The binder covers a patch of the target formed by its N-terminal loop, a helix of mixed oily and polar residues, and a later stretch bearing arginine, serines and methionine. The target is a bacterial addiction module antidote protein of the HigA family, and the binder is a 68-residue minibinder that meets it with helices 1 and 3.

Target sequence: MNMHNPPHPGEFIESIYMEPHGISCRTLATHLGVAASTLNRVVKGKSAVTPEMALRLSKVLGRSPESWLSMQDNYELWQAKQKINLDNVQPIDLHAA

Starting binder: SEEEYSVAEAFEIFEELLKTMSPSEALKEAEELAKGVKDSKDAEKLIRYAYFWVEIEAEEERRRRARQ

Predicted complex (target, then binder):
């Protein structure tokens, strides 16, 4: 099982919670206790889900705060993998004398 | 005609299936659900979200076991 091109949490929020229920960014931001512009940046994938935002999302939408953070981490890891070259990066031997 | 799903409806069905069958079986069912999703882009989202969700659930299970 391989994770491939995981969604940004903002895409997930829009597709699963907002769009199907007719919930506006303004309405959701009010429930989250954040500015609409703050939430809009997350929904558009322009800002990361922070630990504070993960706690707010967990309270308002459910799921664990850890799952919201994992969505963000997996997205960022996939993006980084597409850009990085690790050919010159080597493991360290932590047991060498 | 009323068998069409939104991505949200299909994902909710997938989540319920995951409670009663293995991840690999649930993912096969997600592929079948995707055939009932009207928009092809939304069908692709369902598959992406299903695979992603399985990995999230596996990570949380590993975390629970690490506490014991």
């Amino acid at each position: 099982m391989n994770m491939h091109n995981p969604p940004h949490p903002g895409e997930f929020i829009e597709s699963i919670y907002m769009e199907p229920h007719g919930i506006s960014c303004r309405t959701l931001a009010t429930h989250l206790g954040v500015a609409a512009s703050t939430l809009n940046r997350v929904v558009k994938g322009k800002s990361a889900v922070t630990p504070e935002m993960a706690l707010r999302l967990s309270k308002v939408l459910g799921r664990s705060p850890e799952s919201w953070l994992s969505m963000q981490d997996n997205y960022e890891l996939w993006q980084a993998k597409q850009k990085i070259n690790l050919d010159n990066v080597q493991p360290i031997d932590l047991h060498a004398a | 005609s009323e068998e069409e799903y939104s991505v949200a409806e299909a994902f909710e069905i997938f989540e319920e299936l995951l409670k009663t069958m293995s991840p690999s079986e649930a993912l096969k069912e997600a592929e079948e659900l995707a055939k009932g999703v009207k928009d092809s882009k939304d069908a692709e989202k369902l598959i992406r979200y299903a695979y992603f969700w399985v990995e999230i659930e596996a990570e949380e299970e590993r975390r629970r076991r690490a506490r014991q």

All structures and outcomes here are computed predictions, untested by experiment. Each step mutates the running best, initially the starting binder. Residues belong to the binder unless marked as the target's.

## Step 1

What is p.Val7Ala + p.Ala8Gly likely to do to binding?

Result: Likely nothing, so the running best stays. On helix 1, position 7 loses its glancing contact with target Ser15 and Ile16, and Gly8 only grazes target Pro20, where Ala8 rests. These small contacts seem to contribute little.

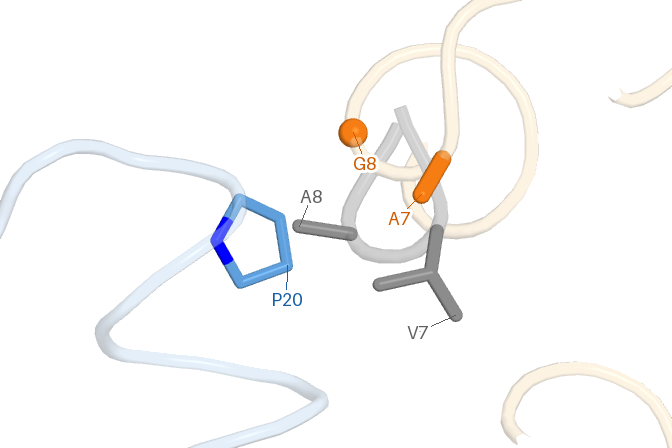
Close-up of p.Val7Ala + p.Ala8Gly near target Pro20, with the old binder overlaid on the new pose, old side chains gray, new ones orange and target residues blue. Here and below, any dashes link polar atoms that lie close in one sampled model; the text goes by what most predictions agree on, which may be fewer bonds.

## Step 2

Does p.Tyr49Arg + p.Val54Tyr push predicted affinity up or down?

Result: Down, and the pair is dropped. On helix 3, Tyr49 lies against target Pro7, Phe12 and Ile16 and hydrogen-bonds to target Glu11 and Ser15, while Val54 touches target Met1. The variant cannot be placed reliably. Arginine's charge may suit that largely oily site poorly, though the bulkier Tyr54 could also matter.

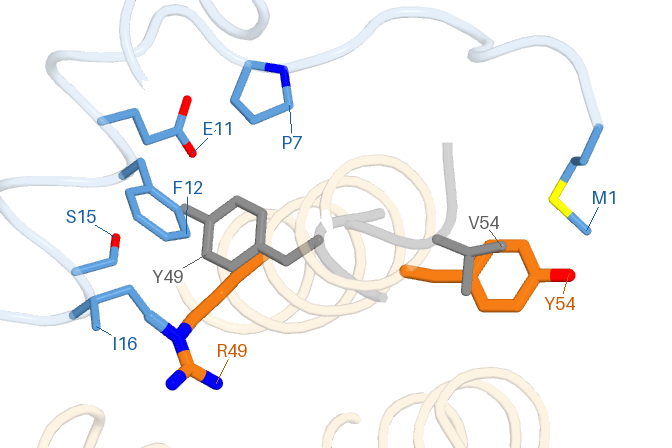
Shown is p.Tyr49Arg + p.Val54Tyr with target Met1, Pro7, Phe12 and Ile16.

## Step 3

Plainly put, does p.Ala8Met + p.Arg48Leu help or harm modelled binding?

Result: It harms it, and neither mutation stays. Arg48 forms a salt bridge with target Glu11 and a hydrogen bond to the backbone of target Asn5. Leucine can make neither, and Met8 adds bulk near target Pro20. Without a dependable pose, the cause remains open.

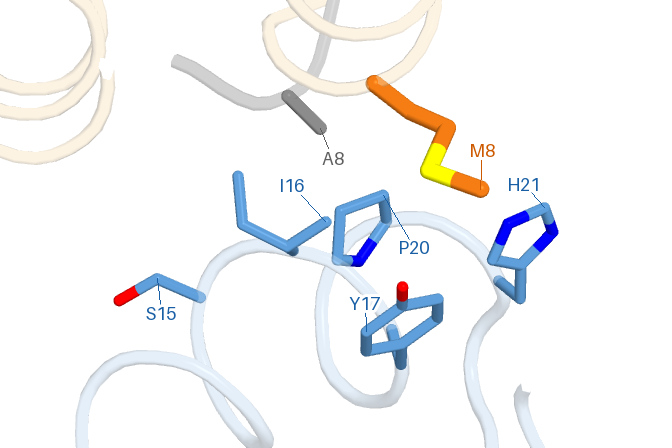
Here p.Ala8Met appears with target Ile16, Pro20 and His21.

## Step 4

Does p.Phe52Lys + p.Ile56Trp sacrifice binding strength?

Result: Yes, predicted strength falls, so the running best stays. Phe52 nestles among target Met3, Pro6, Pro7 and Met71, and Ile56 meets target Ser67 and Ser70. The variant's placement is uncertain, but a charge among nonpolar residues or a large ring against the serines could be responsible.

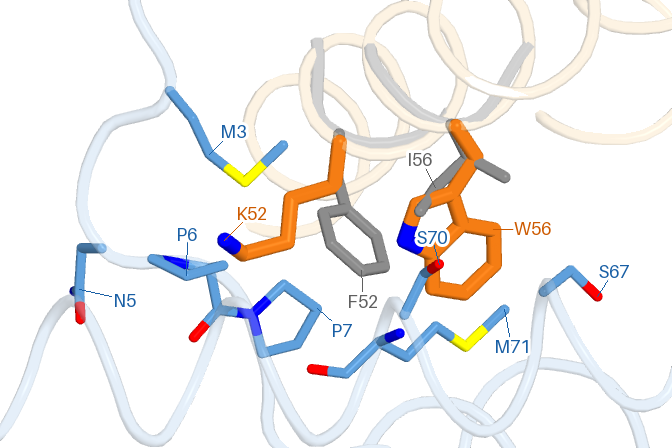
Overlaid on the earlier pose, p.Phe52Lys + p.Ile56Trp appears with target Met3, Pro7, Ser67 and Met71.

## Step 5

Is predicted binding worse or better with p.Tyr49Phe + p.Glu55Val?

Result: Neither, and the pair is not kept. Phe49 retains the ring's packing but loses the hydrogen bonds to target Glu11 and Ser15. Val55 keeps contact with target Met3 and adds target Met1. The tyrosine hydroxyl looks dispensable, unless the added packing offsets its loss.

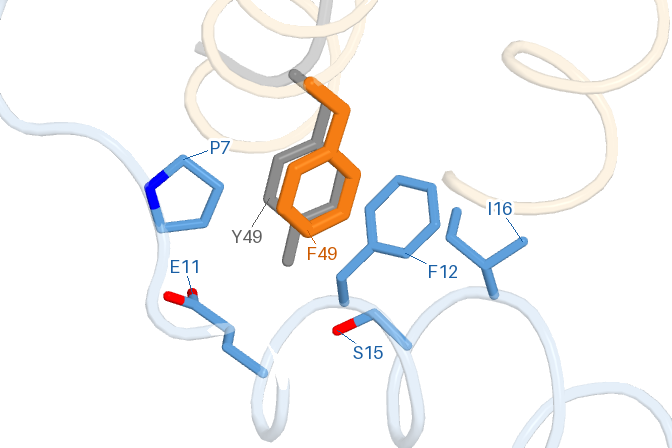
Shown is p.Tyr49Phe among target Pro7, Glu11, Phe12, Ser15 and Ile16.

## Step 6

Assume p.Glu15Trp + p.Lys45Gln is introduced. Is binding predicted to drop?

Result: No, it is predicted to stay level, and the running best stands. Trp15 leans on target Arg63 in place of a salt bridge, which Glu12 now supplies. Position 45 shifts its hydrogen bond from target Ser15 to target Glu11. The replacement polar contacts may compensate.

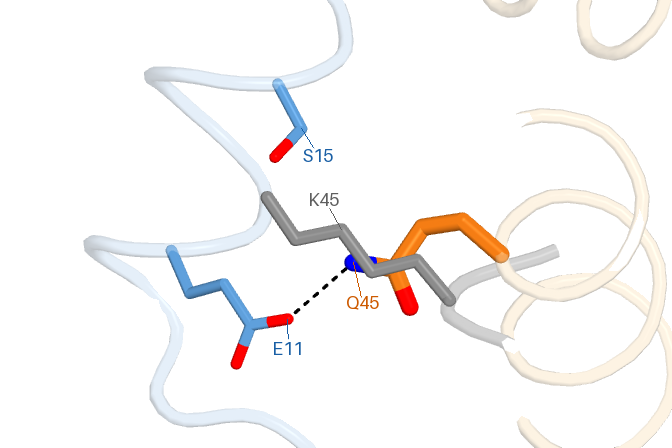
Here p.Lys45Gln appears beside target Glu11 and Ser15.

## Step 7

What is p.Trp53Phe + p.Glu55Ala likely to do to binding?

Result: Likely nothing, so neither is carried forward. Trp53 rests on target Arg63, whereas Phe53 also reaches target Phe12 and Met71. Position 55 trades target Met3 for target Met1, and Ile56 leaves target Ser67 and Ser70. Gains and losses may cancel.

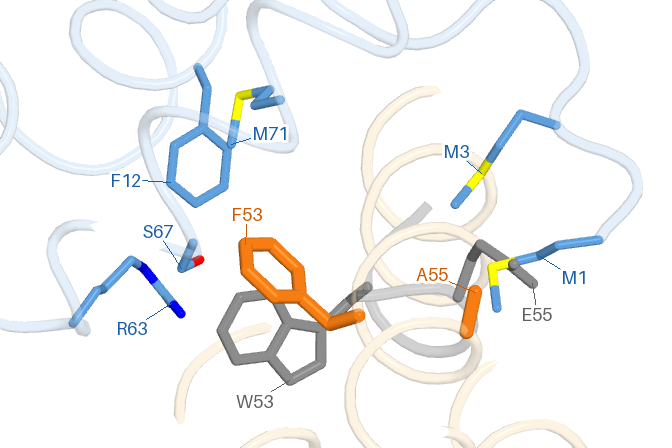
Shown is p.Trp53Phe + p.Glu55Ala with target Met1, Met3, Phe12, Arg63 and Met71.

## Step 8

Which way does p.Ala8Leu + p.Glu15Arg push computed affinity?

Result: Neither direction, it seems, and the running best stays. Position 8 moves from target Pro20 to target Glu19. Arg15 gives up the salt bridge to target Arg63 and merely brushes target Ile16, suggesting that this bridge is not essential here.

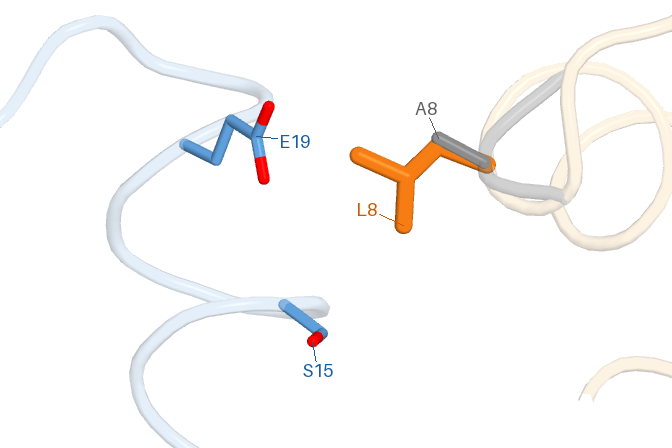
With the old binder overlaid on the new pose, p.Ala8Leu appears near target Ser15 and Glu19.

## Step 9

Does p.Ala8Trp + p.Arg48His help or harm predicted binding?

Result: It harms it, and the pair is dropped. No trustworthy pose emerges. Histidine, shorter and mostly neutral, probably cannot reproduce arginine's links to target Asn5 and Glu11, and tryptophan may crowd target Pro20. As in step 3, the two effects cannot be separated.

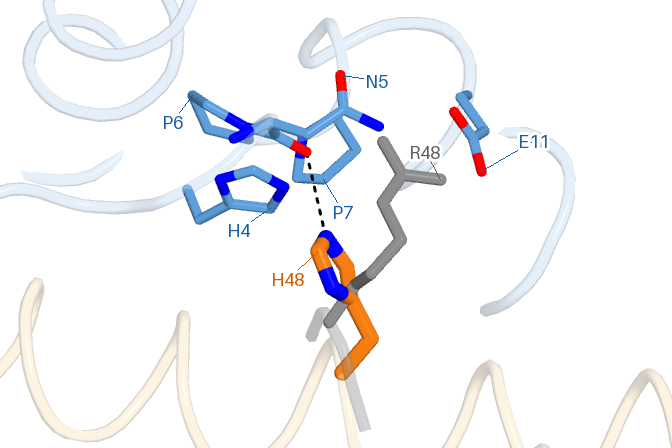
Here p.Arg48His appears with target Asn5, Pro7 and Glu11.

## Step 10

Does p.Arg48Met + p.Phe52Val sacrifice binding strength?

Result: No, predicted strength is preserved, though the running best stays. Met48 keeps only target Pro7, and Val52 only target Met3, while Glu55 gains target Met1. The thinner contacts do not explain this tolerance, but losing Arg48's polar bonds seems insufficient to account for steps 3 and 9.

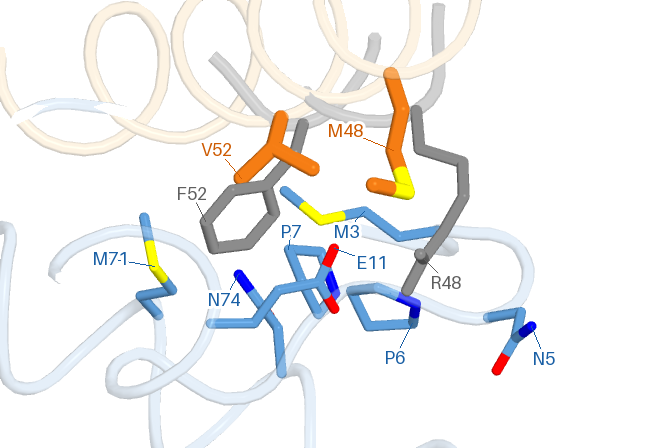
Shown is p.Arg48Met + p.Phe52Val with target Met3, Pro7, Glu11 and Met71.

## Step 11

Is predicted binding worse or better with p.Tyr51Asn + p.Trp53Phe?

Result: Far better, and this becomes the running best. Phe53 again adds target Phe12 and Met71 to its contact with target Arg63, plausibly fitting that oily surface better than tryptophan. Position 51 makes no steady target contact before or after. Since Phe53 also appears in the level step 7, the credit belongs to the pair, and the contacts do not fully explain the gain.

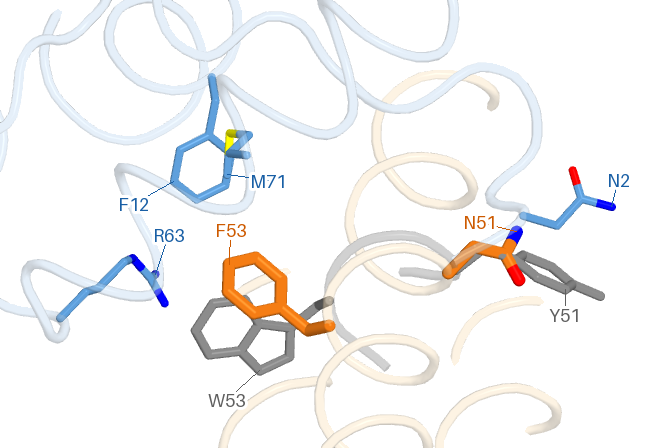
Here p.Tyr51Asn + p.Trp53Phe appears with target Asn2, Phe12, Arg63 and Met71.

## Step 12

Assume p.Phe11Gln + p.Phe52Leu is introduced. Is binding predicted to drop?

Result: Yes, it is predicted to drop, so neither stays. Phe11 covers target Phe12, Ile16 and Arg63, but Gln11 retains only the isoleucine. Leu52 keeps most of its predecessor's partners, exchanging target Ser70 for target Asn74. Lost aromatic packing at 11 is a plausible cause, though it is not isolated.

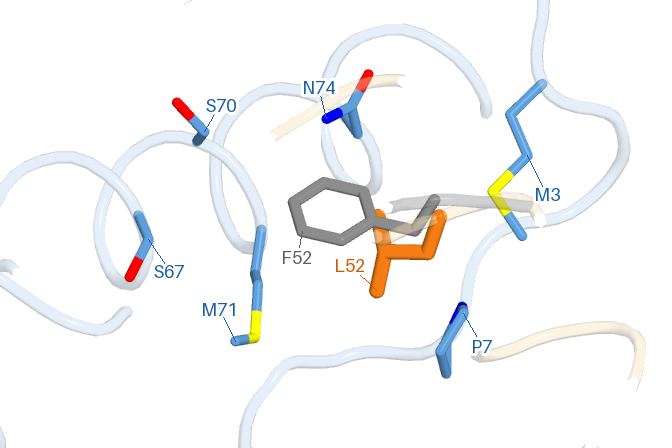
Shown is p.Phe52Leu with target Met3, Pro7, Ser70, Met71 and Asn74.

## Step 13

What is p.Phe52Thr + p.Phe53Val likely to do to binding?

Result: Likely diminish it, and the running best stands. Thr52 loses target Met3 and Ser70, and Val53 loses target Met71. Two short, branched side chains probably fill this surface less completely than two rings.

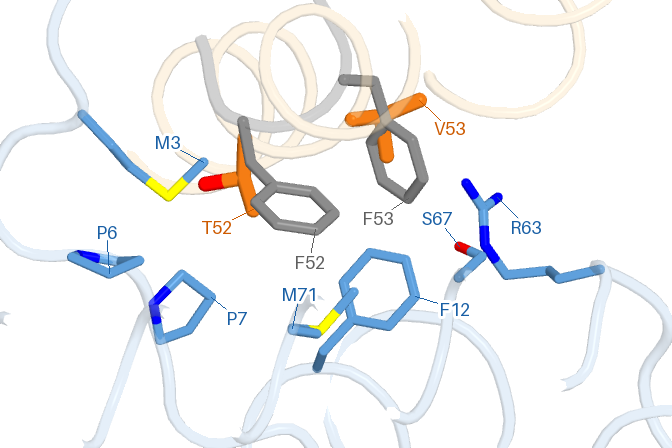
Here p.Phe52Thr + p.Phe53Val appears with target Met3, Pro7, Phe12, Arg63 and Met71.

## Step 14

Does p.Tyr49Phe + p.Ile56Glu push predicted affinity up or down?

Result: Up, and both mutations join the running best. Phe49 holds the same site without tyrosine's hydrogen bonds. Ile56, by now touching target Met1, gives way to a glutamate that hydrogen-bonds to target Ser67. A polar partner for that serine may explain the gain, although neither mutation is tested alone.

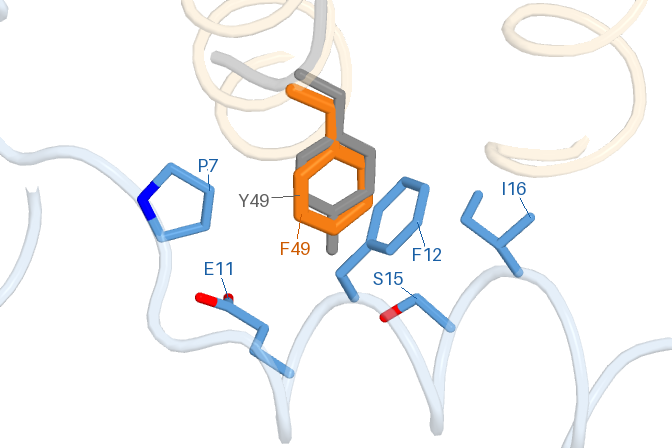
Shown is p.Tyr49Phe with target Pro7, Glu11, Phe12, Ser15 and Ile16.

## Step 15

Plainly put, does p.Val7Gln + p.Phe49Met help or harm modelled binding?

Result: It harms it greatly, and the pair is dropped. The variant has no reliable placement. Val7 only skims target Ile16, whereas Phe49 spans target Pro7, Glu11, Phe12, Ser15 and Ile16, so replacing its flat ring with a flexible chain is the likelier cause.

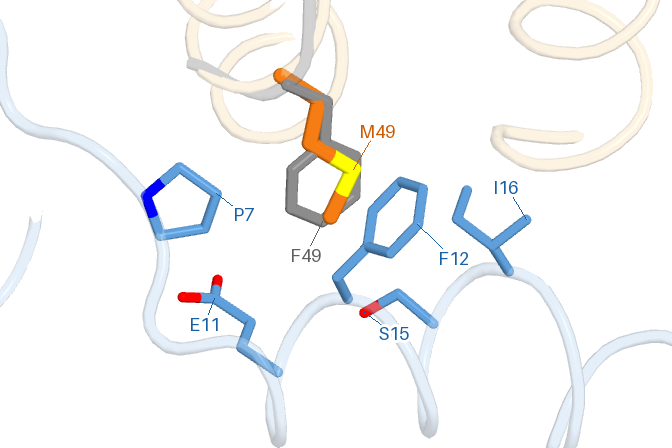
Here p.Phe49Met appears with target Pro7, Phe12 and Ile16.

## Step 16

Does p.Val7Leu + p.Ala8Leu sacrifice binding strength?

Result: No, predicted strength improves, making this the running best. Leu7 lightly brushes target Ser15 and Ile16, and Leu8 sits on target Pro20 as alanine does. The contacts change too little to explain the gain, though leucine may bury more surface or, replacing valine, steady helix 1.

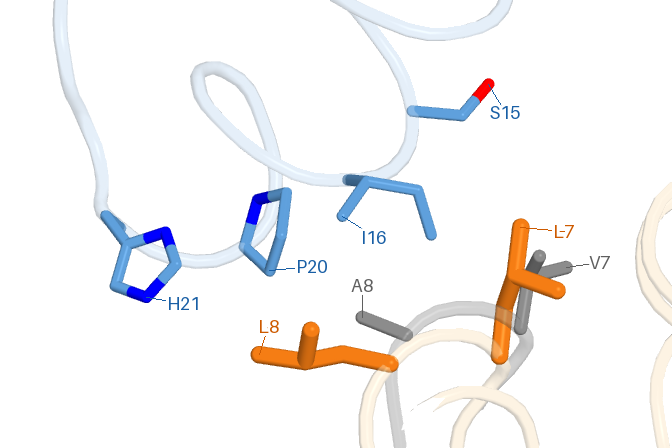
Shown is p.Val7Leu + p.Ala8Leu with target Ser15, Ile16, Pro20 and His21.

## Step 17

Assume p.Phe53Asp + p.Glu56Gln is introduced. Is binding predicted to drop?

Result: Yes, a drop is predicted, so neither is kept. Asp53 forms a salt bridge with target Arg63 but abandons target Phe12 and Met71. Position 56 moves its hydrogen bond from target Ser67 to target Ser70. The new charge pair apparently cannot repay the lost packing.

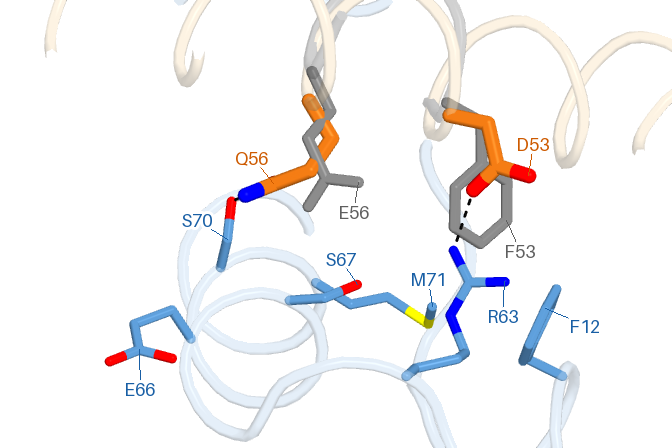
Here p.Phe53Asp + p.Glu56Gln appears with target Phe12, Arg63, Ser67, Ser70 and Met71.

## Step 18

Is predicted binding worse or better with p.Glu15Leu + p.Lys45Ile?

Result: Far worse, and the running best stays. The salt bridge to target Arg63 and the hydrogen bond to target Ser15 both vanish, and the nonpolar replacements hardly reach the target. Steps 6 and 8 each retain a polar bond from position 45, so losing these bonds at both positions may be what matters.

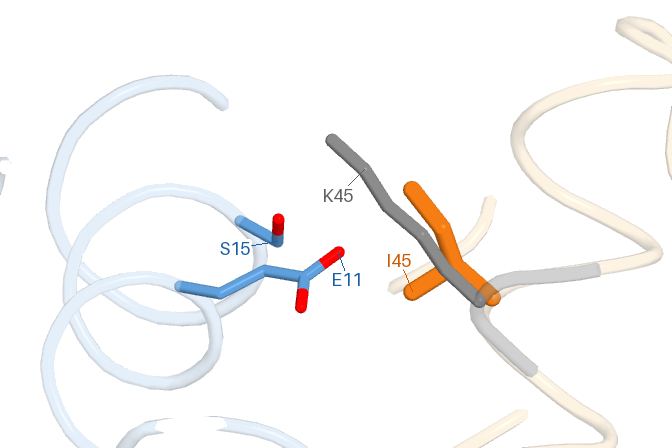
Shown is p.Lys45Ile beside target Glu11 and Ser15.

## What does this target want from a binder?

The overall best combines steps 11, 14 and 16 as p.Val7Leu + p.Ala8Leu + p.Tyr49Phe + p.Tyr51Asn + p.Trp53Phe + p.Ile56Glu. It is predicted to bind far better than the start, with a confidently modelled interface.

Final binder: SEEEYSLLEAFEIFEELLKTMSPSEALKEAEELAKGVKDSKDAEKLIRFANFFVEEEAEEERRRRARQ

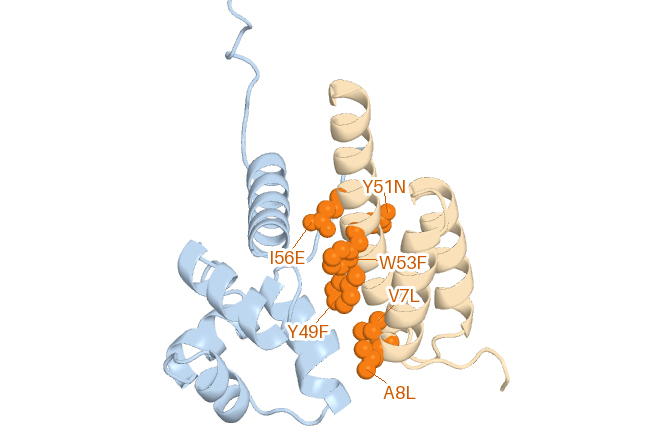
The final complex shows the target in pale blue, the binder in pale orange and side chains that differ from the start as orange spheres.

The predictions favor an aromatic core: Phe11 and Phe49 on target Phe12 and Ile16, Phe52 on target Met3 and Met71, and Phe53 across target Phe12, Arg63 and Met71. Around it they favor polar partners, with Glu15 for target Arg63, Lys45 for target Ser15, Arg48 for target Asn5 and Glu11, and Glu56 for target Ser67, although several tolerate replacement. Leucines at 7 and 8 and asparagine at 51 accompany gains for less clear reasons.

Because mutations come in pairs, the cautions are inferences. The predictions favor keeping rings at 11, 49 and 53, avoiding charge in the core, and not making both 15 and 45 nonpolar.